Reshaping a nanobody against a DUF721 domain-containing protein

The target was a DUF721 domain-containing protein from the Patescibacteria group, possibly a single domain of it: MQSISFFLDRFKKFSRPDIQIRESVSKAIKSEIGADVPEKDISVKEGVVYIKTHNSILKNELFLKKKNILDTIQNVCGIKNIRDIK

The starting binder was a nanobody of 118 residues: QVQLQESGGGLVQAGGSLRLSCAASGTTFNISAMGWYRQAPGKEREFVATILIDDFKNYADSVKGRFTISRDNAKNTVYLQMNSLKPEDTAVYYCAVFKRGPPLTLYWGQGTQVTVSS

Co-folded model of the target and the binder:
Amino acid sequence: MQSISFFLDRFKKFSRPDIQIRESVSKAIKSEIGADVPEKDISVKEGVVYIKTHNSILKNELFLKKKNILDTIQNVCGIKNIRDIK
Amino acid sequence: QVQLQESGGGLVQAGGSLRLSCAASGTTFNISAMGWYRQAPGKEREFVATILIDDFKNYADSVKGRFTISRDNAKNTVYLQMNSLKPEDTAVYYCAVFKRGPPLTLYWGQGTQVTVSS
């Protein structure tokens, strides 16, 4: 009935501190696609997550599963201010 | 469909402890996370804690160090151990279950009341 995006709007004001964002992103990626992306390869700037990798298989999986990964970061990990993954 | 059965709420003195339980049944094979939200009278429902299938845990800042989330994978059950309870912890506590999608789907329990007296 109601989508996850509706619940995101109701919980936006309870964003988590930035110091845990990269660990949460790494765990969200592991949860959704089974890939191990270490925190050192993850950066966050202005609400956008950047994944540093030369692995073309990983890049393709991130692209295909982007929405699920974002939903997990926002709703499961409680990090409301992330809007994209590149 | 996922069915959620919550238990463990009640009335407790400030400084006391409670343990909440929530068992998930039905179609549980795609559960990615389980957790707890709470809603105090006159306030919006807020995030408390979640645990991913690999035991990665997330807590709201207001409960860190006092609350511990855990799960029993074999029983599809999530627990919230609440220590050092404060009157501001008074709320209805809702179990939440996240199933992988598309779309990611959130299922709620009926809630269990926790009341912390001063």

The site lay mostly on helices, in two stretches of the target. One ran from Gln20 to Glu32 and was rich in polar and charged side chains. The other ran from Lys65 to the loop residue Gly78 and included the hydrophobic Val76 and Cys77.

Every structure and outcome here came from computation, and none was measured. Residues are numbered sequentially along each chain, without an antibody numbering scheme. Each step was compared with the baseline, meaning the best design up to that point. The first baseline was the starting nanobody, which had no reliable predicted position on the target.

Step 1, Leu52→Phe in the binder's CDR2 loop, was computed to be favorable. The nanobody now took up a definite position, with Phe52 resting against target Ser31, Thr72, Val76 and Cys77. The broader ring probably spanned the two stretches better than leucine could. Phe52 entered the baseline.

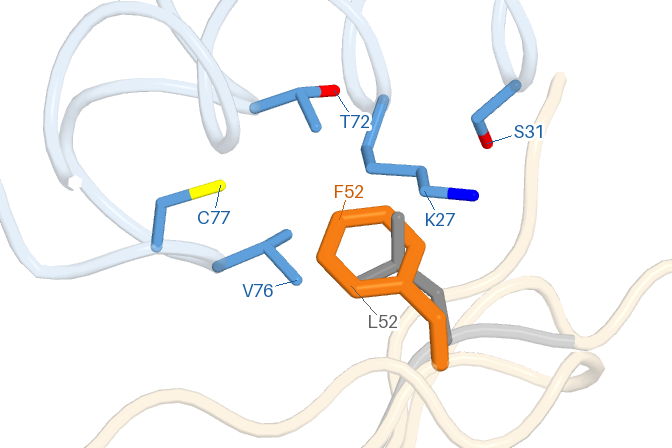
Leu52→Phe, with the old side chain in gray, the new one in orange, and target Lys27, Ser31, Thr72, Val76 and Cys77 in blue. Dashes in these pictures mark polar contacts in a single prediction; the text follows the consensus of the predictions, so the two can differ.

Step 2 combined Ala33→Trp in CDR1, Thr50→Trp and Phe56→His in CDR2, and Phe98→Val in CDR3, and was computed to be strongly unfavorable. No dependable complex emerged. In the baseline, Thr50 hydrogen-bonded to the backbone of target Val76, Phe56 lay against target Glu23, Ser24 and Lys27, and Phe98 covered target Asn75 and Val76. Two tryptophans may have crowded Val76 while the smaller side chains gave up packing, but the effects could not be separated.

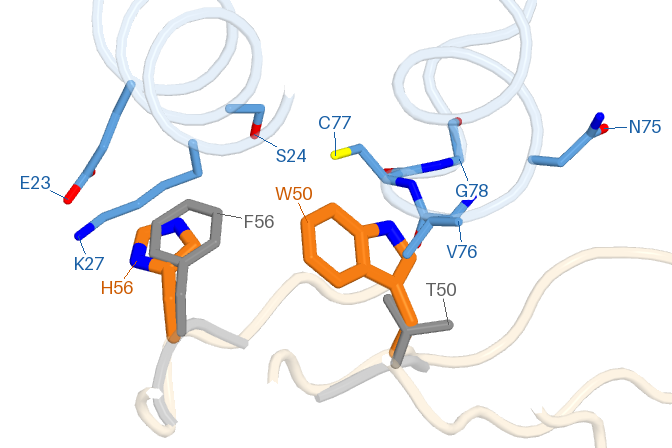
Phe56→His and Thr50→Trp laid onto the earlier pose, near target Glu23, Ser24, Lys27 and Val76.

Step 3 tried Thr50→Leu, Asp54→Tyr and Asn58→Leu in CDR2 with Pro102→Leu in CDR3, and the computed result was strongly unfavorable. The binder could no longer be placed with confidence. Three polar side chains had been removed from their target partners: Thr50 from the Val76 backbone, Asp54 from a salt bridge with Lys27, and Asn58 from a hydrogen bond with Ser24. Their combined loss was a plausible cause.

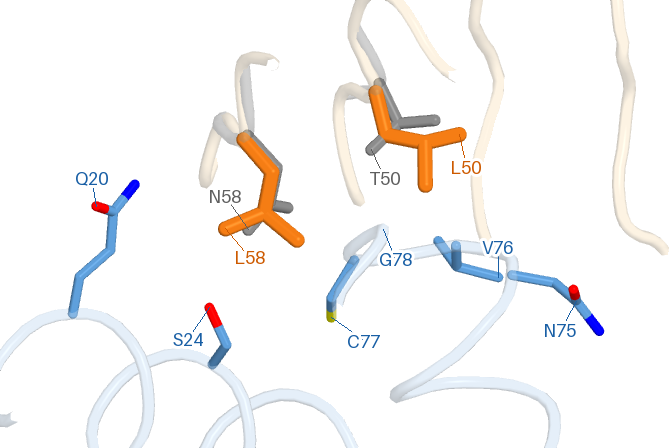
Asn58→Leu and Thr50→Leu laid onto the earlier pose, near target Gln20, Ser24, Val76 and Cys77.

In step 4, Pro102→Asn was computed to be favorable and was kept. Both residues only grazed target Asn68, so the contacts did not explain the gain. Replacing a rigid proline may have let CDR3 settle more comfortably.

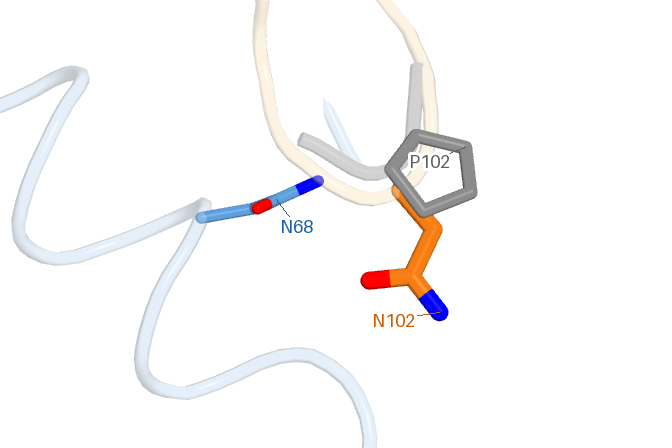
Pro102→Asn beside target Asn68.

Step 5, Thr50→Ser, was computed to be about neutral. Serine kept both the hydrogen bond to the backbone of target Val76 and the packing against that residue, suggesting that threonine's extra methyl group added little. The baseline retained Thr50.

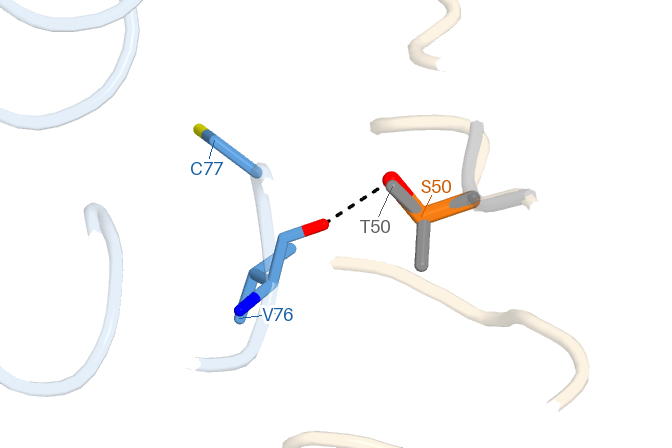
Thr50→Ser beside target Val76 and Cys77.

Step 6 paired Ala33→Gly with Arg100→Tyr in CDR3, and the computation came out favorable. Arg100 had only brushed target Ser31 and Glu32, whereas Tyr100 sat against Ser31. Gly33 gave up alanine's faint touch on target Val76.

Contacts shifted elsewhere too. Target Gln20 gained packing from binder Phe56 and hydrogen bonds from Asn58 and the Lys57 backbone. Meanwhile, Thr50 stopped packing against target Val76, and Phe52 left target Ser31 and Thr72. The nanobody seemed to have reseated itself toward Gln20. Both replacements were carried forward, though this step could credit neither alone.

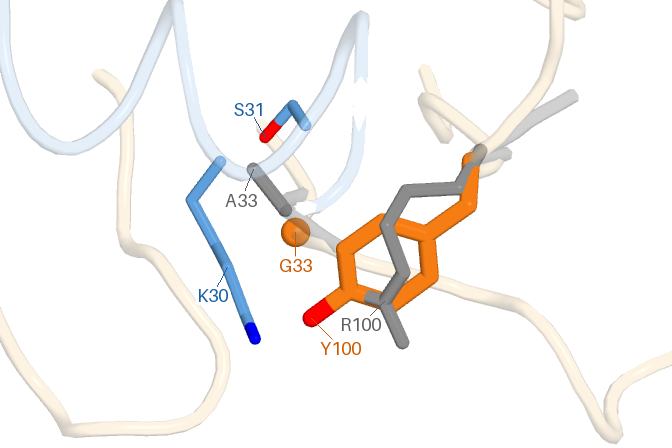
Arg100→Tyr and Ala33→Gly, with the old binder laid onto the new pose, near target Lys30 and Ser31.

Step 7 brought together Phe29→Ser, Gly33→Ala, Thr50→Ser and Leu106→Ala, a set computed to be favorable. Position 29, in CDR1, had no lasting target contact before or after. The other changes centered on target Val76: the restored Ala33 touched it lightly, Ser50 kept the bond to its backbone, and CDR3 position 106 let go of it, while Phe52 gained packing there. Smaller neighbors may have given the ring better access, although no single cause was isolated. All four joined the baseline.

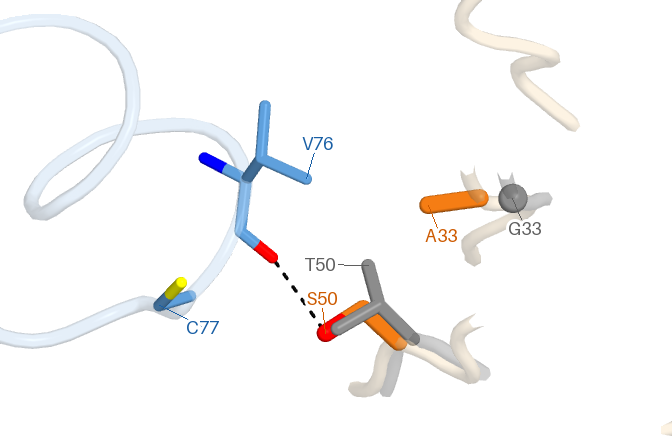
Thr50→Ser and Gly33→Ala beside target Val76 and Cys77.

For step 8, Phe56→Tyr, the computed effect was strongly unfavorable. The ring still lay along target Glu23, Ser24 and Lys27, and it added hydrogen bonds to Ser24 and the Gln20 backbone. However, binder Lys57 and Asn58 both lost their bonds to Gln20. The extra hydroxyl apparently displaced a better arrangement, a reminder that new hydrogen bonds can cost existing ones.

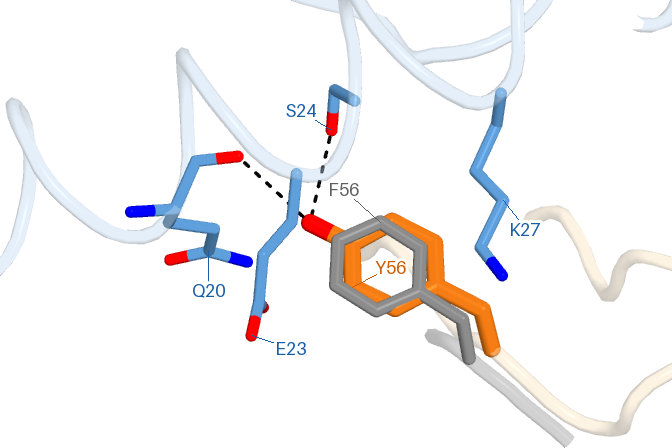
Phe56→Tyr among target Gln20, Glu23, Ser24 and Lys27.

Step 9, Ala33→Arg, was computed to be highly unfavorable. Arginine hydrogen-bonded to target Ser31 and leaned on Val76, which binder Phe47 now also reached. In exchange, Phe52 came off Val76, and the backbone of binder Leu104 lost its hydrogen bond to target Glu32. The long side chain probably took room that its neighbors used better.

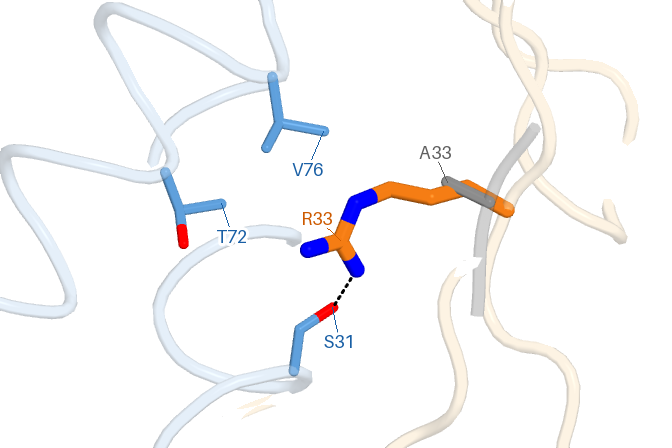
Ala33→Arg beside target Ser31, Thr72 and Val76.

Step 10 rewrote CDR3 with Phe98→Asp, Tyr100→Ser, Gly101→Asn and Pro103→Gln, and was computed to be strongly unfavorable. The modelled binder found no settled position. Gly101 and Pro103 had made only glancing contacts, so the likelier losses were the rings of Phe98 on target Val76 and Tyr100 on target Ser31. A charged aspartate would also be a poor partner for valine.

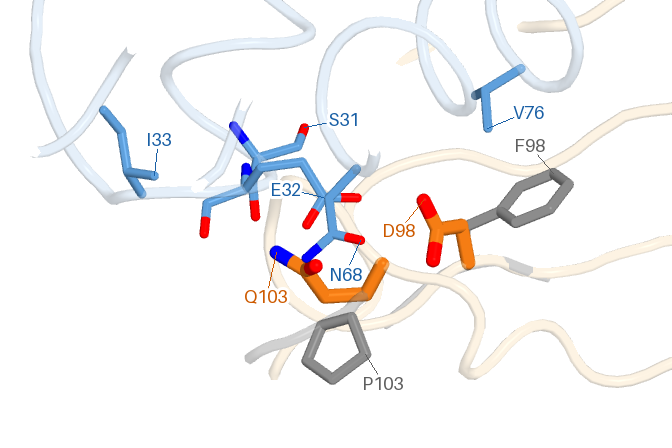
Phe98→Asp and Pro103→Gln laid onto the earlier pose, near target Ser31, Glu32, Asn68 and Val76.

In step 11, Ser50→Ile, Asp54→Tyr, Phe98→Ile and Tyr100→Lys were together computed to be highly unfavorable. The placement again became uncertain. Isoleucine had no hydroxyl to offer the backbone of target Val76, tyrosine had no negative charge for target Lys27, and the same two CDR3 rings were gone. Any of these could have contributed.

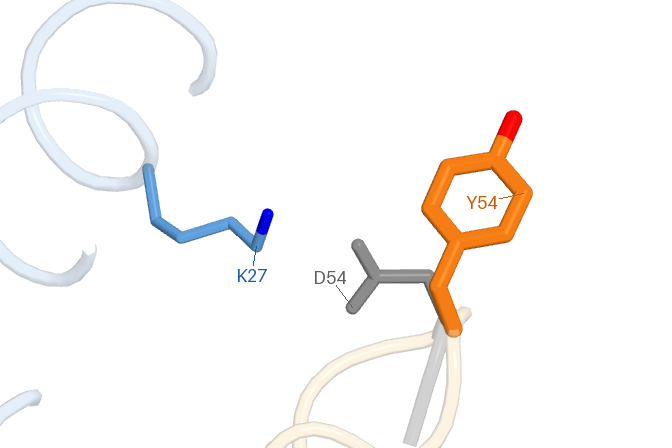
Asp54→Tyr laid onto the earlier pose, beside target Lys27.

Step 12 joined Phe56→Tyr to Gly101→Lys and was computed to be unfavorable. Tyr56 made the same trade as in step 8, again costing Lys57 and Asn58 their bonds to target Gln20. Lys101 found no stable partner, while binder Pro103 settled against target Asn68. That contact may have softened the penalty seen with tyrosine alone.

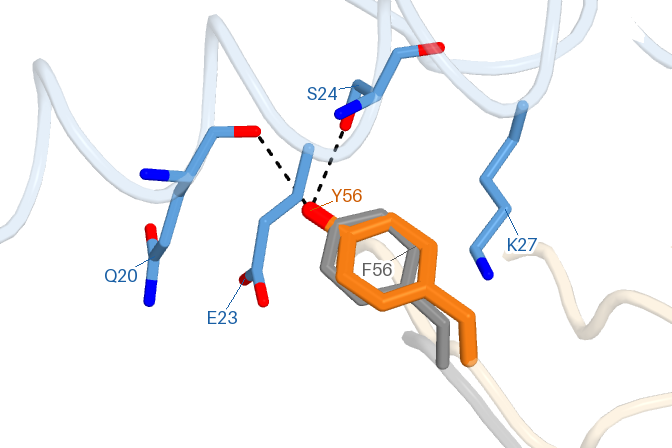
Phe56→Tyr beside target Gln20, Glu23, Ser24 and Lys27.

Step 13 made the replacements Ser32→Asn in CDR1 and Ser50→Thr, with a strongly unfavorable computed outcome. Both positions kept their hydrogen bonds, to target Ser31 and the Val76 backbone respectively, but binder Leu104 lost its backbone bond to target Glu32. Serine and threonine had been interchangeable in step 5, which cast suspicion on the larger Asn32, although that comparison used an earlier baseline.

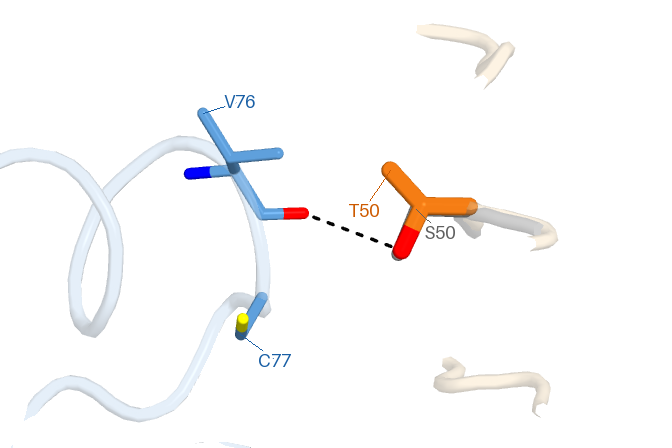
Ser50→Thr beside target Val76 and Cys77.

Leu104→Tyr, in step 14, was computed to be unfavorable. This CDR3 leucine had rested on target Ser31 while its backbone bonded to Glu32. Tyrosine made neither contact and lay against target Val76 instead. Accommodating the ring probably drew the backbone away from its partner.

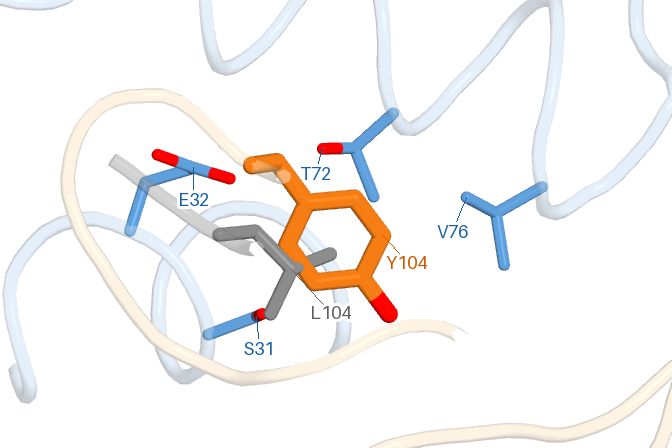
Leu104→Tyr among target Ser31, Glu32, Thr72 and Val76.

Step 15 combined Ala33→Met, Ser50→Pro, Phe52→Ser and Phe56→Tyr, and was computed to be strongly unfavorable. No trustworthy complex was predicted. Serine was probably too small to replace Phe52 against target Lys27, Val76 and Cys77, and proline could not donate Ser50's hydrogen bond. The set also included Tyr56, which had been costly by itself.

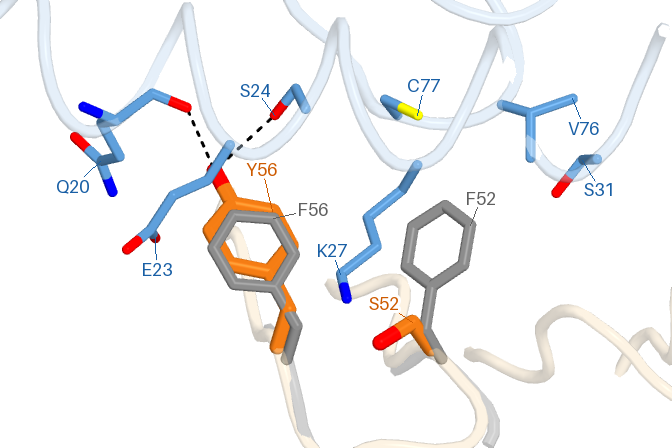
Phe56→Tyr and Phe52→Ser near target Gln20, Ser24, Lys27, Val76 and Cys77.

Step 16 tested Tyr100→Val alone, and it was computed to be unfavorable. Valine only skimmed target Ser31 and Glu32. The wider shifts of step 6 also reversed: binder Phe56, Lys57 and Asn58 lost target Gln20, while Ser50 packed against target Val76 and Phe52 returned to target Ser31 and Thr72. This suggested that Tyr100 helped set the angle of the whole nanobody.

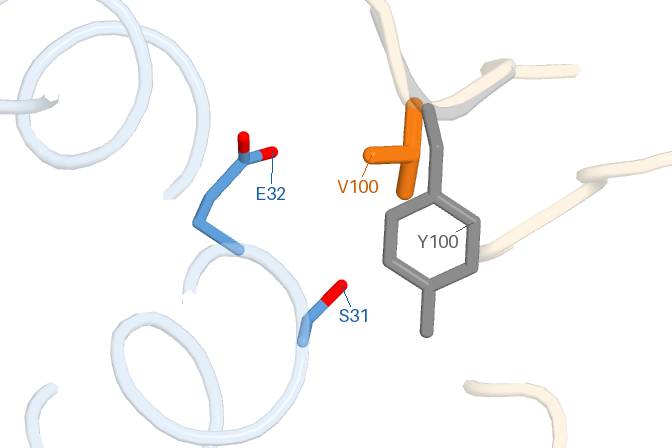
Tyr100→Val, with the old binder laid onto the new pose, near target Ser31 and Glu32.

In step 17, the computed effect of Phe52→Leu, Lys57→Pro, Asn102→Pro and Pro103→Val was highly unfavorable. Leu52 reached target Lys27 but not Val76 or Cys77. Pro57, which lacks a backbone NH, made no bond to target Gln20, and its two neighbors lost that residue too. Pro102 exchanged asparagine's hydrogen bond with target Lys65 for a backbone bond to Asn68, and binder Leu104 released target Glu32. New contacts, including binder Ile53 on target Ser31, evidently did not compensate.

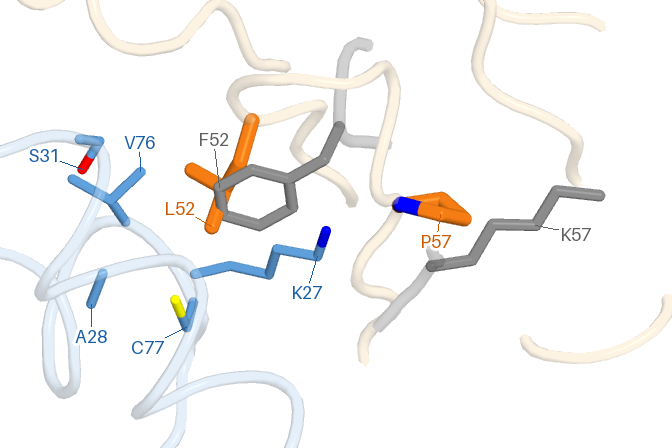
Phe52→Leu and Lys57→Pro, with target Lys27, Ser31, Val76 and Cys77.

Step 18, Pro103→Trp with Leu104→Glu, was computed to be unfavorable. Trp103 pressed against target Glu32 and hydrogen-bonded to it, and binder Gly101 gained a backbone bond with target Ser31. Glu104, however, lost leucine's hold on Ser31 and Glu32 and merely grazed target Asn68. Repulsion between the two glutamates may have played a part.

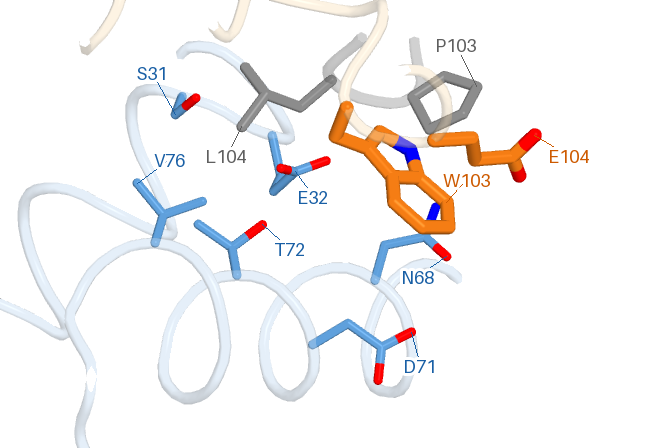
Pro103→Trp and Leu104→Glu near target Ser31, Glu32 and Asn68.

The best design overall was the baseline set in step 7. It differed from the start by Phe29→Ser, Thr50→Ser, Leu52→Phe, Arg100→Tyr, Pro102→Asn and Leu106→Ala. It was computed to be far more favorable than the starting nanobody, with a confidently predicted interface.

Its sequence was: QVQLQESGGGLVQAGGSLRLSCAASGTTSNISAMGWYRQAPGKEREFVASIFIDDFKNYADSVKGRFTISRDNAKNTVYLQMNSLKPEDTAVYYCAVFKYGNPLTAYWGQGTQVTVSS

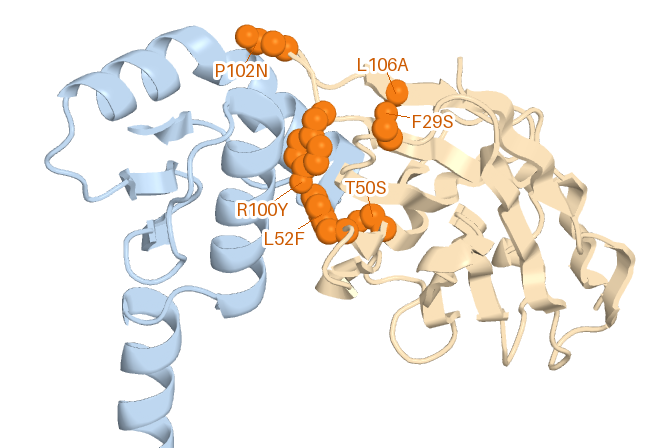
The whole final complex, with the target in pale blue, the binder in pale orange, and side chains that differ from the start as orange spheres.

Around target Val76 and Cys77, the predictions favored aromatic cover with small residues alongside. Binder Phe52 had the clearest individual support, and was joined by Phe98 and the framework residue Phe47. Alanine suited position 33 far better than arginine. A small hydroxyl side chain at position 50 bonded to the target backbone, as did framework Tyr37 at target Asn75, though neither framework residue was varied.

Along target Gln20 to Lys27, the favored binder had phenylalanine at 56, an acidic Asp54 facing Lys27, and hydrogen bonds from Asn58 and the Lys57 backbone. Around target Ser31 and Glu32, it had a small polar Ser32, an aromatic Tyr100 and an aliphatic Leu104, while Asn102 reached target Lys65. The evidence for positions 32, 54, 57, 58 and 98 was less direct, since they changed only in combinations.

The predictions argued against tyrosine at 56 or 104, a long charged side chain at 33, shrinking the rings at 52 or 100, and removing several polar anchors at once. Above all, they favored preserving the hydrogen bonds to target Gln20 and Glu32 over gaining new contacts at their expense.